# Reading the interface between a helical minibinder and a Peribacillus protein

The starting design is a 69-residue minibinder that rests two helices against a cytosolic protein from Peribacillus. Helix 2 provides most of the interface, lying across the target's strands, while helix 1 reaches nearby strand and loop residues.

Target sequence: MGFFSSFLKRFDSQVETGDHNPDDRLKTRYYKADLRKVLHEIESVLKKKGAVIGNVSAEHGELSATIKTPVNAFVVASIVTVRPFETALDFTVSTEMKRITGNYNVLADLIHSLYLEIDGKVPVIK

Starting binder: MTEEELYEFQEQMYKVAKRIAEMEEEIEELEGSGNKKRRRRRGIILRRLRRRYAIIFKFYMAFLKEMLA

This is the structural model for those sequences.
């Protein structure tokens, strides 16, 4: 039994965004706002969903939180200034429950709902 | 693209690299504690930081390429 096999099992309930993600729910969103505005709105949206905020750092473009619905999940947001007033927002979410078949869509829908809430508060670049 | 914008990318990369090193140290300290949940959460954060560095580097290199064209 390999150490590498053990690591893969730990990541099998983890969903993350990216520019080239084939799932449209999980494509990186770019906002016409500065980093602090985007960070503030993410924190607000997560609190509205009942999340417990962990680390928040404008300096590192980072926010972490735990959320209980729709599943117990650890959420990490990454915010990057790519141009003045052009800010990229990415998420990684991971379930903290026992392995459950079908977690991918629940976690992807969670990320998508976060993006949709933020889209209503911050101008999206298209 | 201005030299000031390239400097800002360099500053971001330095800050993220410093944060990565700090997180690596935190994970190392937690390996002795037996707190697997906290260590796993730190690992997720570290993964995001490394991807953040890669994104900044990508835009930095794209701007350098535009300046040299």
């Amino acid at each position: 039994m390999g150490f590498f096999s053990s690591f893969l099992k730990r990541f099998d309930s983890q969903v993350e965004t990216g520019d080239h993600n084939p799932d449209d729910r999980l494509k990186t969103r770019y906002y016409k706002a500065d980093l602090r505005k985007v960070l503030h709105e993410i924190e607000s949206v997560l609190k509205k969903k009942g999340a417990v905020i962990g680390n928040v750092s404008a300096e590192h473009g980072e926010l972490s939180a735990t959320i209980k619905t729709p599943v117990n999940a650890f959420v990490v947001a990454s915010i990057v200034t790519v141009r003045p007033f052009e800010t990229a927002l990415d998420f990684t979410v991971s379930t903290e429950m026992k392995r459950i078949t079908g977690n991918y869509n629940v976690l992807a829908d969670l990320i998508h709902s976060l993006y949709l809430e933020i889209d209503g508060k911050v101008p999206v670049i298209k | 693209m201005t030299e000031e914008e390239l400097y800002e990318f360099q500053e971001q990369m330095y800050k993220v690299a410093k944060r990565i090193a700090e997180m690596e140290e935190e994970i190392e300290e937690l390996e002795g504690s037996g707190n697997k949940k906290r260590r796993r959460r730190r690992g997720i954060i570290l993964r995001r930081l490394r991807r953040r560095y890669a994104i900044i580097f990508k835009f930095y290199m794209a701007f350098l390429k535009e300046m040299l064209a």

All structures and effects here are model-based predictions, untested by experiment.

In helix 2, I44 and I45 cover target F74 and V76, I55 and I56 meet target V80, and F59 sits against target V82. Basic side chains pair with the target's acidic E16, D19, E62, D90 and E96. Each mutant is made from and compared with the reference, the best design so far, which is initially the starting binder.

## Along helix 2 and its neighbors

The modeled complex suggests that I45→E with R47→I greatly loosens binding. In the reference, I45 touches target F74 and V76, and R47 forms a salt bridge with target E16. The mutant cannot be placed reliably, so its contacts are unknown. Putting a charge on a greasy patch and removing an ion pair are both plausible costs.

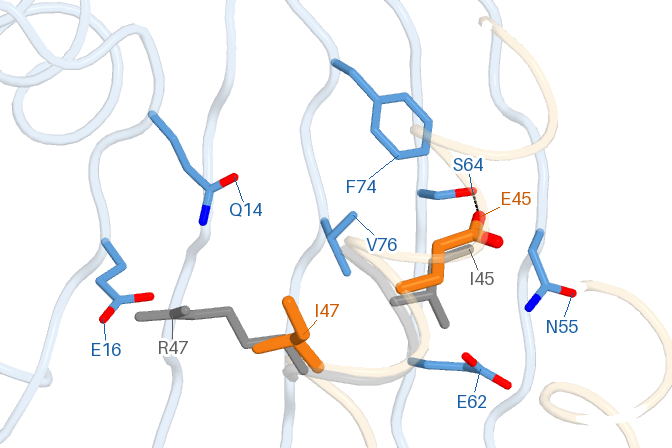
I45→E and R47→I near target E16, F74 and V76, with old side chains gray, new ones orange and target residues blue. In every panel, a dashed line is a polar contact in that particular model; the discussion ignores those that don't recur across predictions.

The predicted effect of K37→Y with R52→Q is reduced target engagement. Y37 leans on target E96, which K37 only grazes. Q52 keeps the arginine's hydrogen bonds to the backbone of target H60 and I79 and adds G61. However, binder R41 and R48 lose their salt bridges to target E96 and D90, which may outweigh the gains.

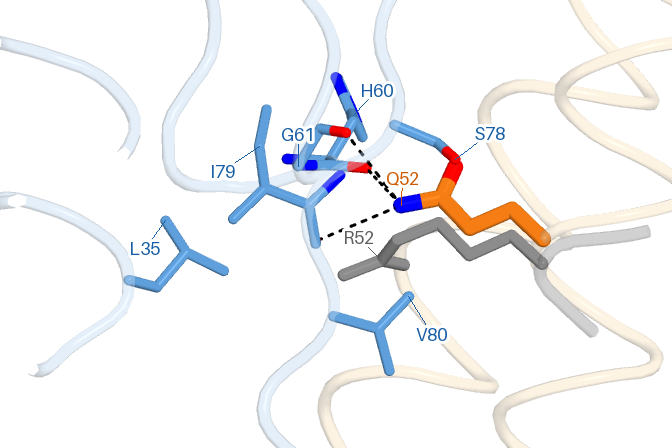
R52→Q beside target H60, G61, S78, I79 and V80.

With F9→S and K58→H, the binder is expected to bind less tightly. F9 rests on target V82 and K58 pairs with target D19, whereas neither shorter replacement keeps a lasting contact. Either loss could be responsible.

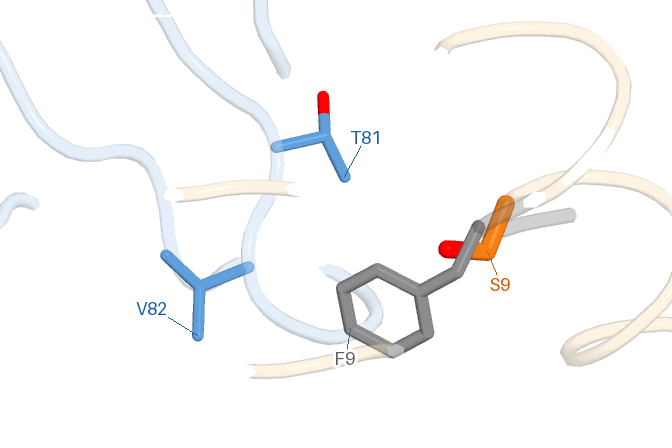
F9→S next to target T81 and V82.

Combining L49→K and F63→H reduces predicted affinity. The binder adopts a different pose: position 49 goes from brushing target E62 to a salt bridge with E16, and position 63 leaves target R83 to hydrogen-bond with E96. These new polar contacts apparently fail to make up for the original arrangement.

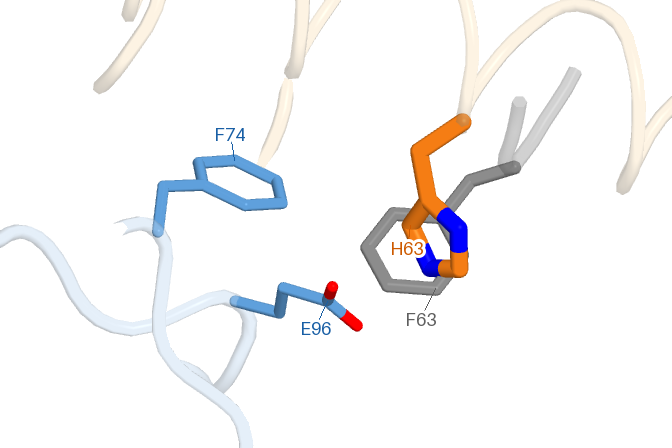
F63→H near target F74 and E96, with the old binder laid onto the new pose.

Modeling suggests that R40→F with R52→K tightens binding. F40 trades a hydrogen bond to target S94 for packing against S94 and E96. K52 keeps the backbone bonds to target H60 and I79 and adds G61, a sensible arrangement for a compact ammonium group among carbonyls. Binder F59 also reaches target Y30, although binder R48 loses its bridge to target D90. The contributions of the mutations cannot be separated, and both enter the new reference.

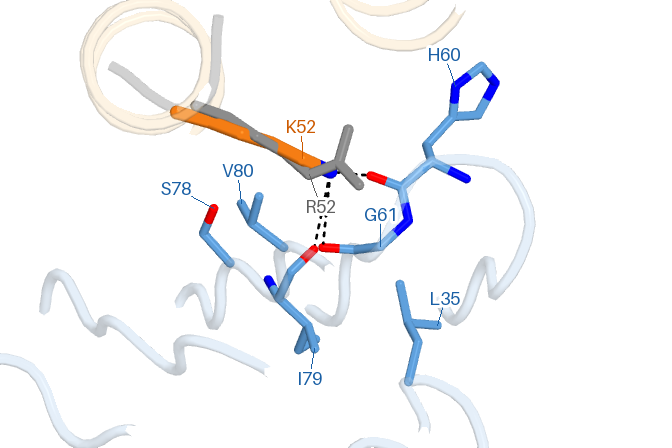
R52→K among target H60, G61, I79 and V80.

## The flanks at target E96 and V82

The computed effect of K37→Y alone is weaker engagement. The ring again settles on target E96, which the lysine hardly reaches, and binder R41 again loses its salt bridge there, now bonding to target T66. The repetition suggests that tyrosine displaces a more useful partner, and K37 stays.

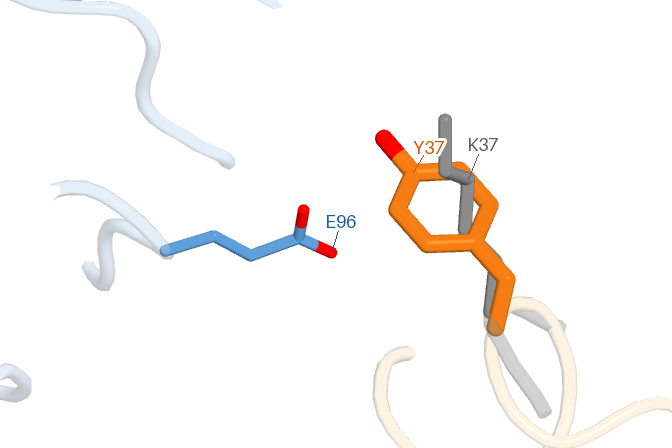
K37→Y beside target E96.

With F9→Y, the binder is expected to bind more tightly. The ring still lies against target V82, and the residue now also hydrogen-bonds to its backbone. The added hydroxyl probably anchors an already suitable ring, though the restored bridge between binder R48 and target D90 may help too. Y9 joins the reference.

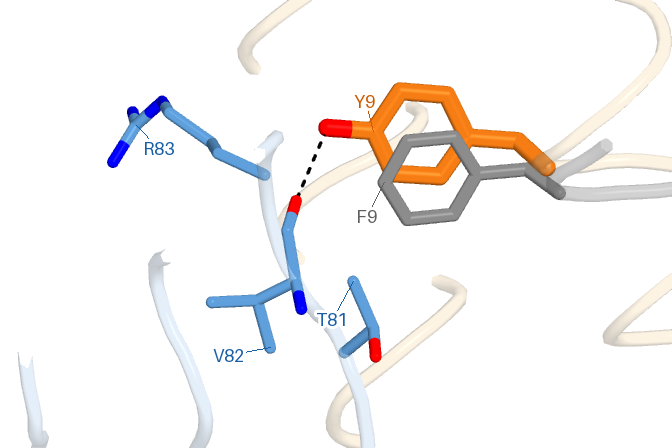
F9→Y alongside target T81, V82 and R83.

The F59→L mutation lowers predicted affinity. F59 spans target Y30, V82 and R83, while leucine reaches only V82. Binder I44 and I45 also slip off target V76. This site seems to need the breadth of the ring, and F59 remains.

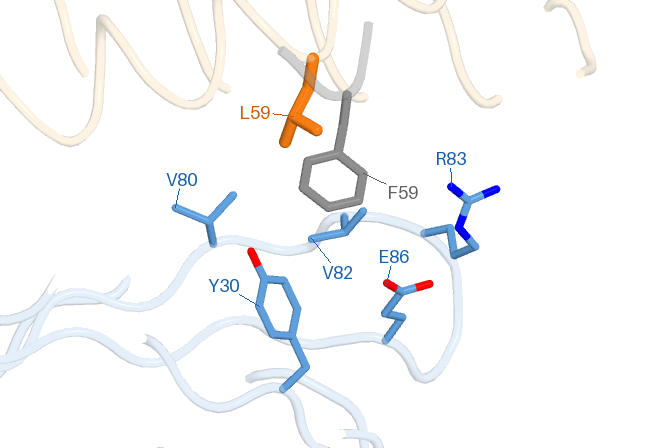
F59→L facing target Y30, V82 and R83.

## Around target E16 and V80

In the modeled complex, R41→Q with R47→H leaves binding about the same. Q41 stays against target F74 but gives up the salt bridge to E96. H47 packs against and hydrogen-bonds to target E16, replacing arginine's bridge to that residue and its bond to target Q14. Those ion pairs appear dispensable in this combination, so losing the E96 bridge may not fully explain K37→Y. The reference is unchanged.

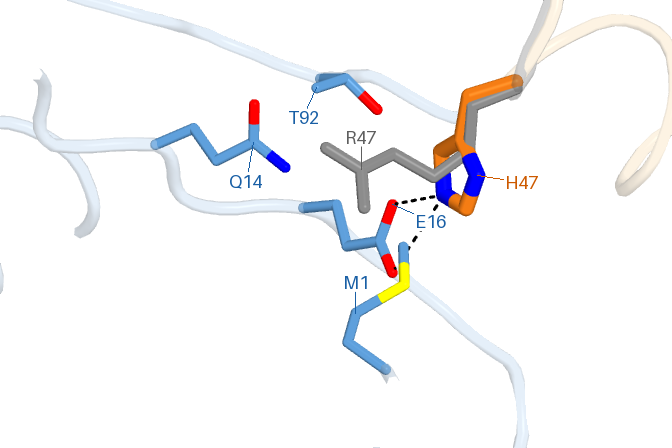
R47→H near target Q14, E16 and T92.

The predicted effect of R47→H with I55→L is improved engagement. H47 makes the same exchange at target E16, and L55 sits against target V80, which I55 only skims in the reference. Binder R48 also shifts from target D90 toward S78. Leucine's different branching may fit better here, but it is never tested alone. Both mutations are carried forward.

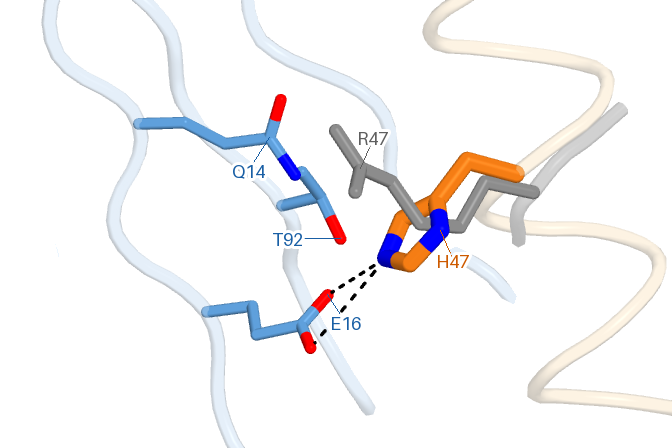
R47→H in the mutant that also carries I55→L, with target Q14, E16 and T92.

## Helix 1 and the middle of helix 2

Together, E8→N and K15→L are roughly neutral for predicted affinity. Neither original residue holds on to the target, N8 is similarly free, and L15 merely brushes target E59 and H60. With so little contact, there is probably little to gain or lose. Neither is kept.

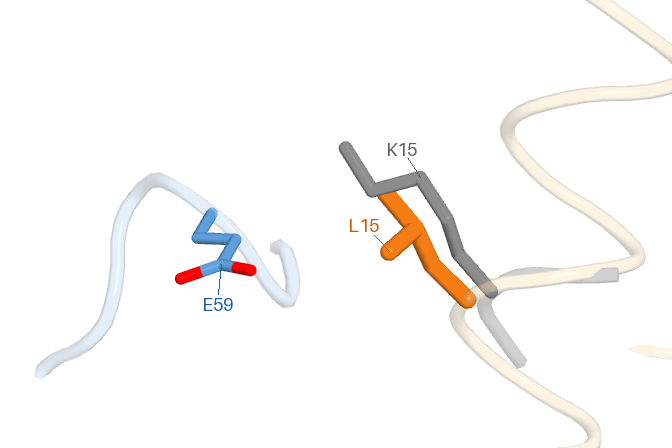
K15→L near target E59.

The model suggests that R50→Y makes essentially no difference to binding. Neither side chain has a persistent target partner, even though the position is close to several interface residues on helix 2. The reference retains R50.

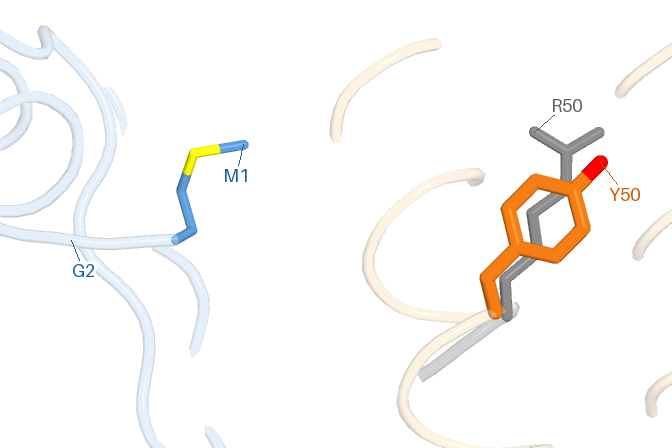
R50→Y with target M1 and G2.

The computed effect of R19→E with R51→Q is sharply reduced engagement. In the reference, R19 lies on target H60 and pairs with E62, while R51 pairs with target E16. No dependable pose emerges for the mutant. A likely reading is that both ion pairs disappear and the new glutamate repels target E62.

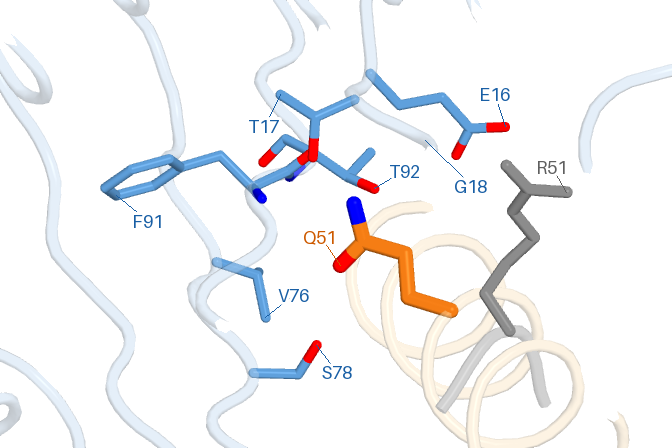
R51→Q near target E16, T17 and G18, with the mutant laid onto the reference pose.

With F40→Q and R48→P, the binder is expected to bind far less tightly. Q40 loses the ring's hold on target S94 and E96. P48 touches target V76 and T92 but cannot reproduce arginine's hydrogen bonds to target S78, T92 and the F91 backbone. Proline also tends to disrupt helices, which may compound the damage.

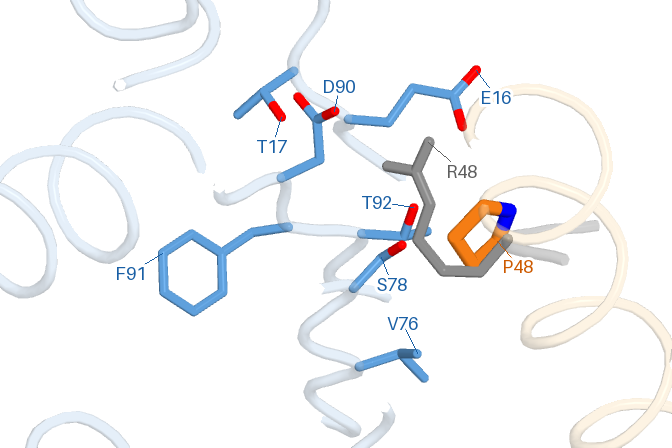
R48→P over target V76, S78, F91 and T92.

The pair R19→W and I45→V is about neutral for modeled affinity. W19 gives up the bridge to target E62 but lies against E59 and H60. V45 only grazes target E62 and V76, where isoleucine packs against F74 and V76. Tryptophan's broad surface may offset these losses. The pair is not adopted.

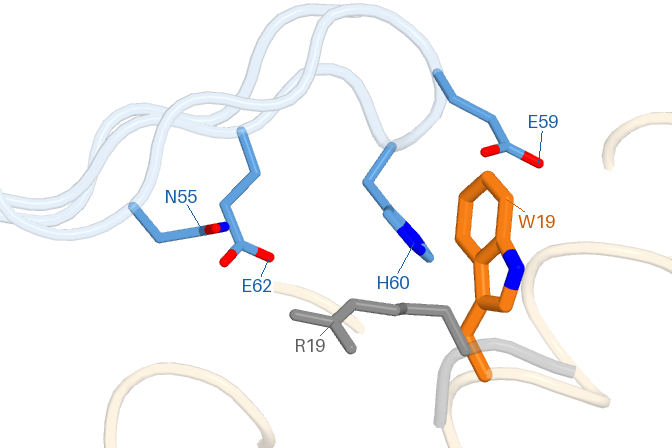
R19→W beside target E59, H60 and E62.

The modeled complex suggests that R19→T loosens binding. Threonine hydrogen-bonds to target H60 but loses the packing there and the bridge to E62, while binder F40 comes away from target E96. Alongside the tryptophan result, this suggests that position 19 benefits from a side chain large enough to cover target H60. R19 stays.

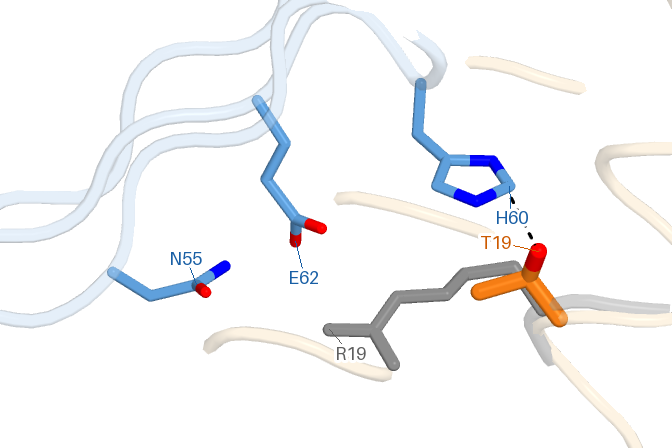
R19→T beside target N55, H60 and E62.

## The whole interface

The best design carries F9→Y, R40→F, R47→H, R52→K and I55→L, and is predicted to bind far better than the starting binder.

Final binder: MTEEELYEYQEQMYKVAKRIAEMEEEIEELEGSGNKKRRFRRGIILHRLRRKYALIFKFYMAFLKEMLA

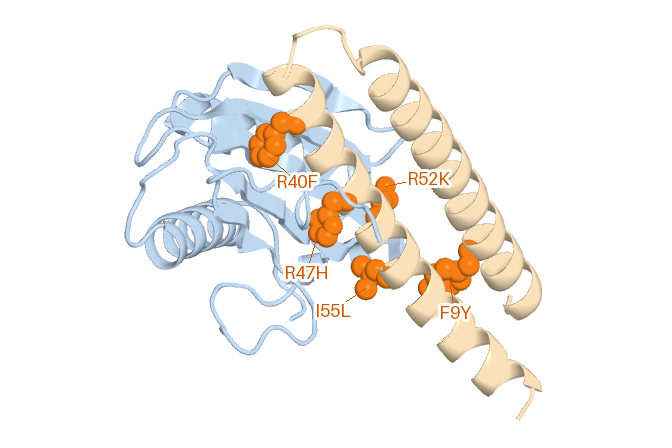
The final complex, with the target pale blue, the binder pale orange and side chains that differ from the start as orange spheres.

The predictions favor a hydrophobic stripe along binder helix 2: F40 against target S94 and E96, I44 and I45 around target F74, L55 and I56 on target V80, and an aromatic ring at 59 spanning target Y30 and V82. Of the adopted mutations, only F9→Y is supported in isolation, pointing to a ring that can also bond to the backbone of target V82.

Around that stripe, they favor hydrogen-bond donors and positive charge. Binder R48 reaches into the target's strands, binder Q12 and K52 meet its backbone, and binder H47 and R51 engage target E16, while binder K58 pairs with target D19. Binder position 19 suits a large side chain, such as arginine, against target H60. Binder positions 8, 15 and 50 look tolerant of the changes tried.

The models argue against tyrosine at binder position 37 and against shrinking 19 or 59. Paired mutations also suggest avoiding acids at 19 and 45, proline at 48, and the combined shortening of 9 and 58.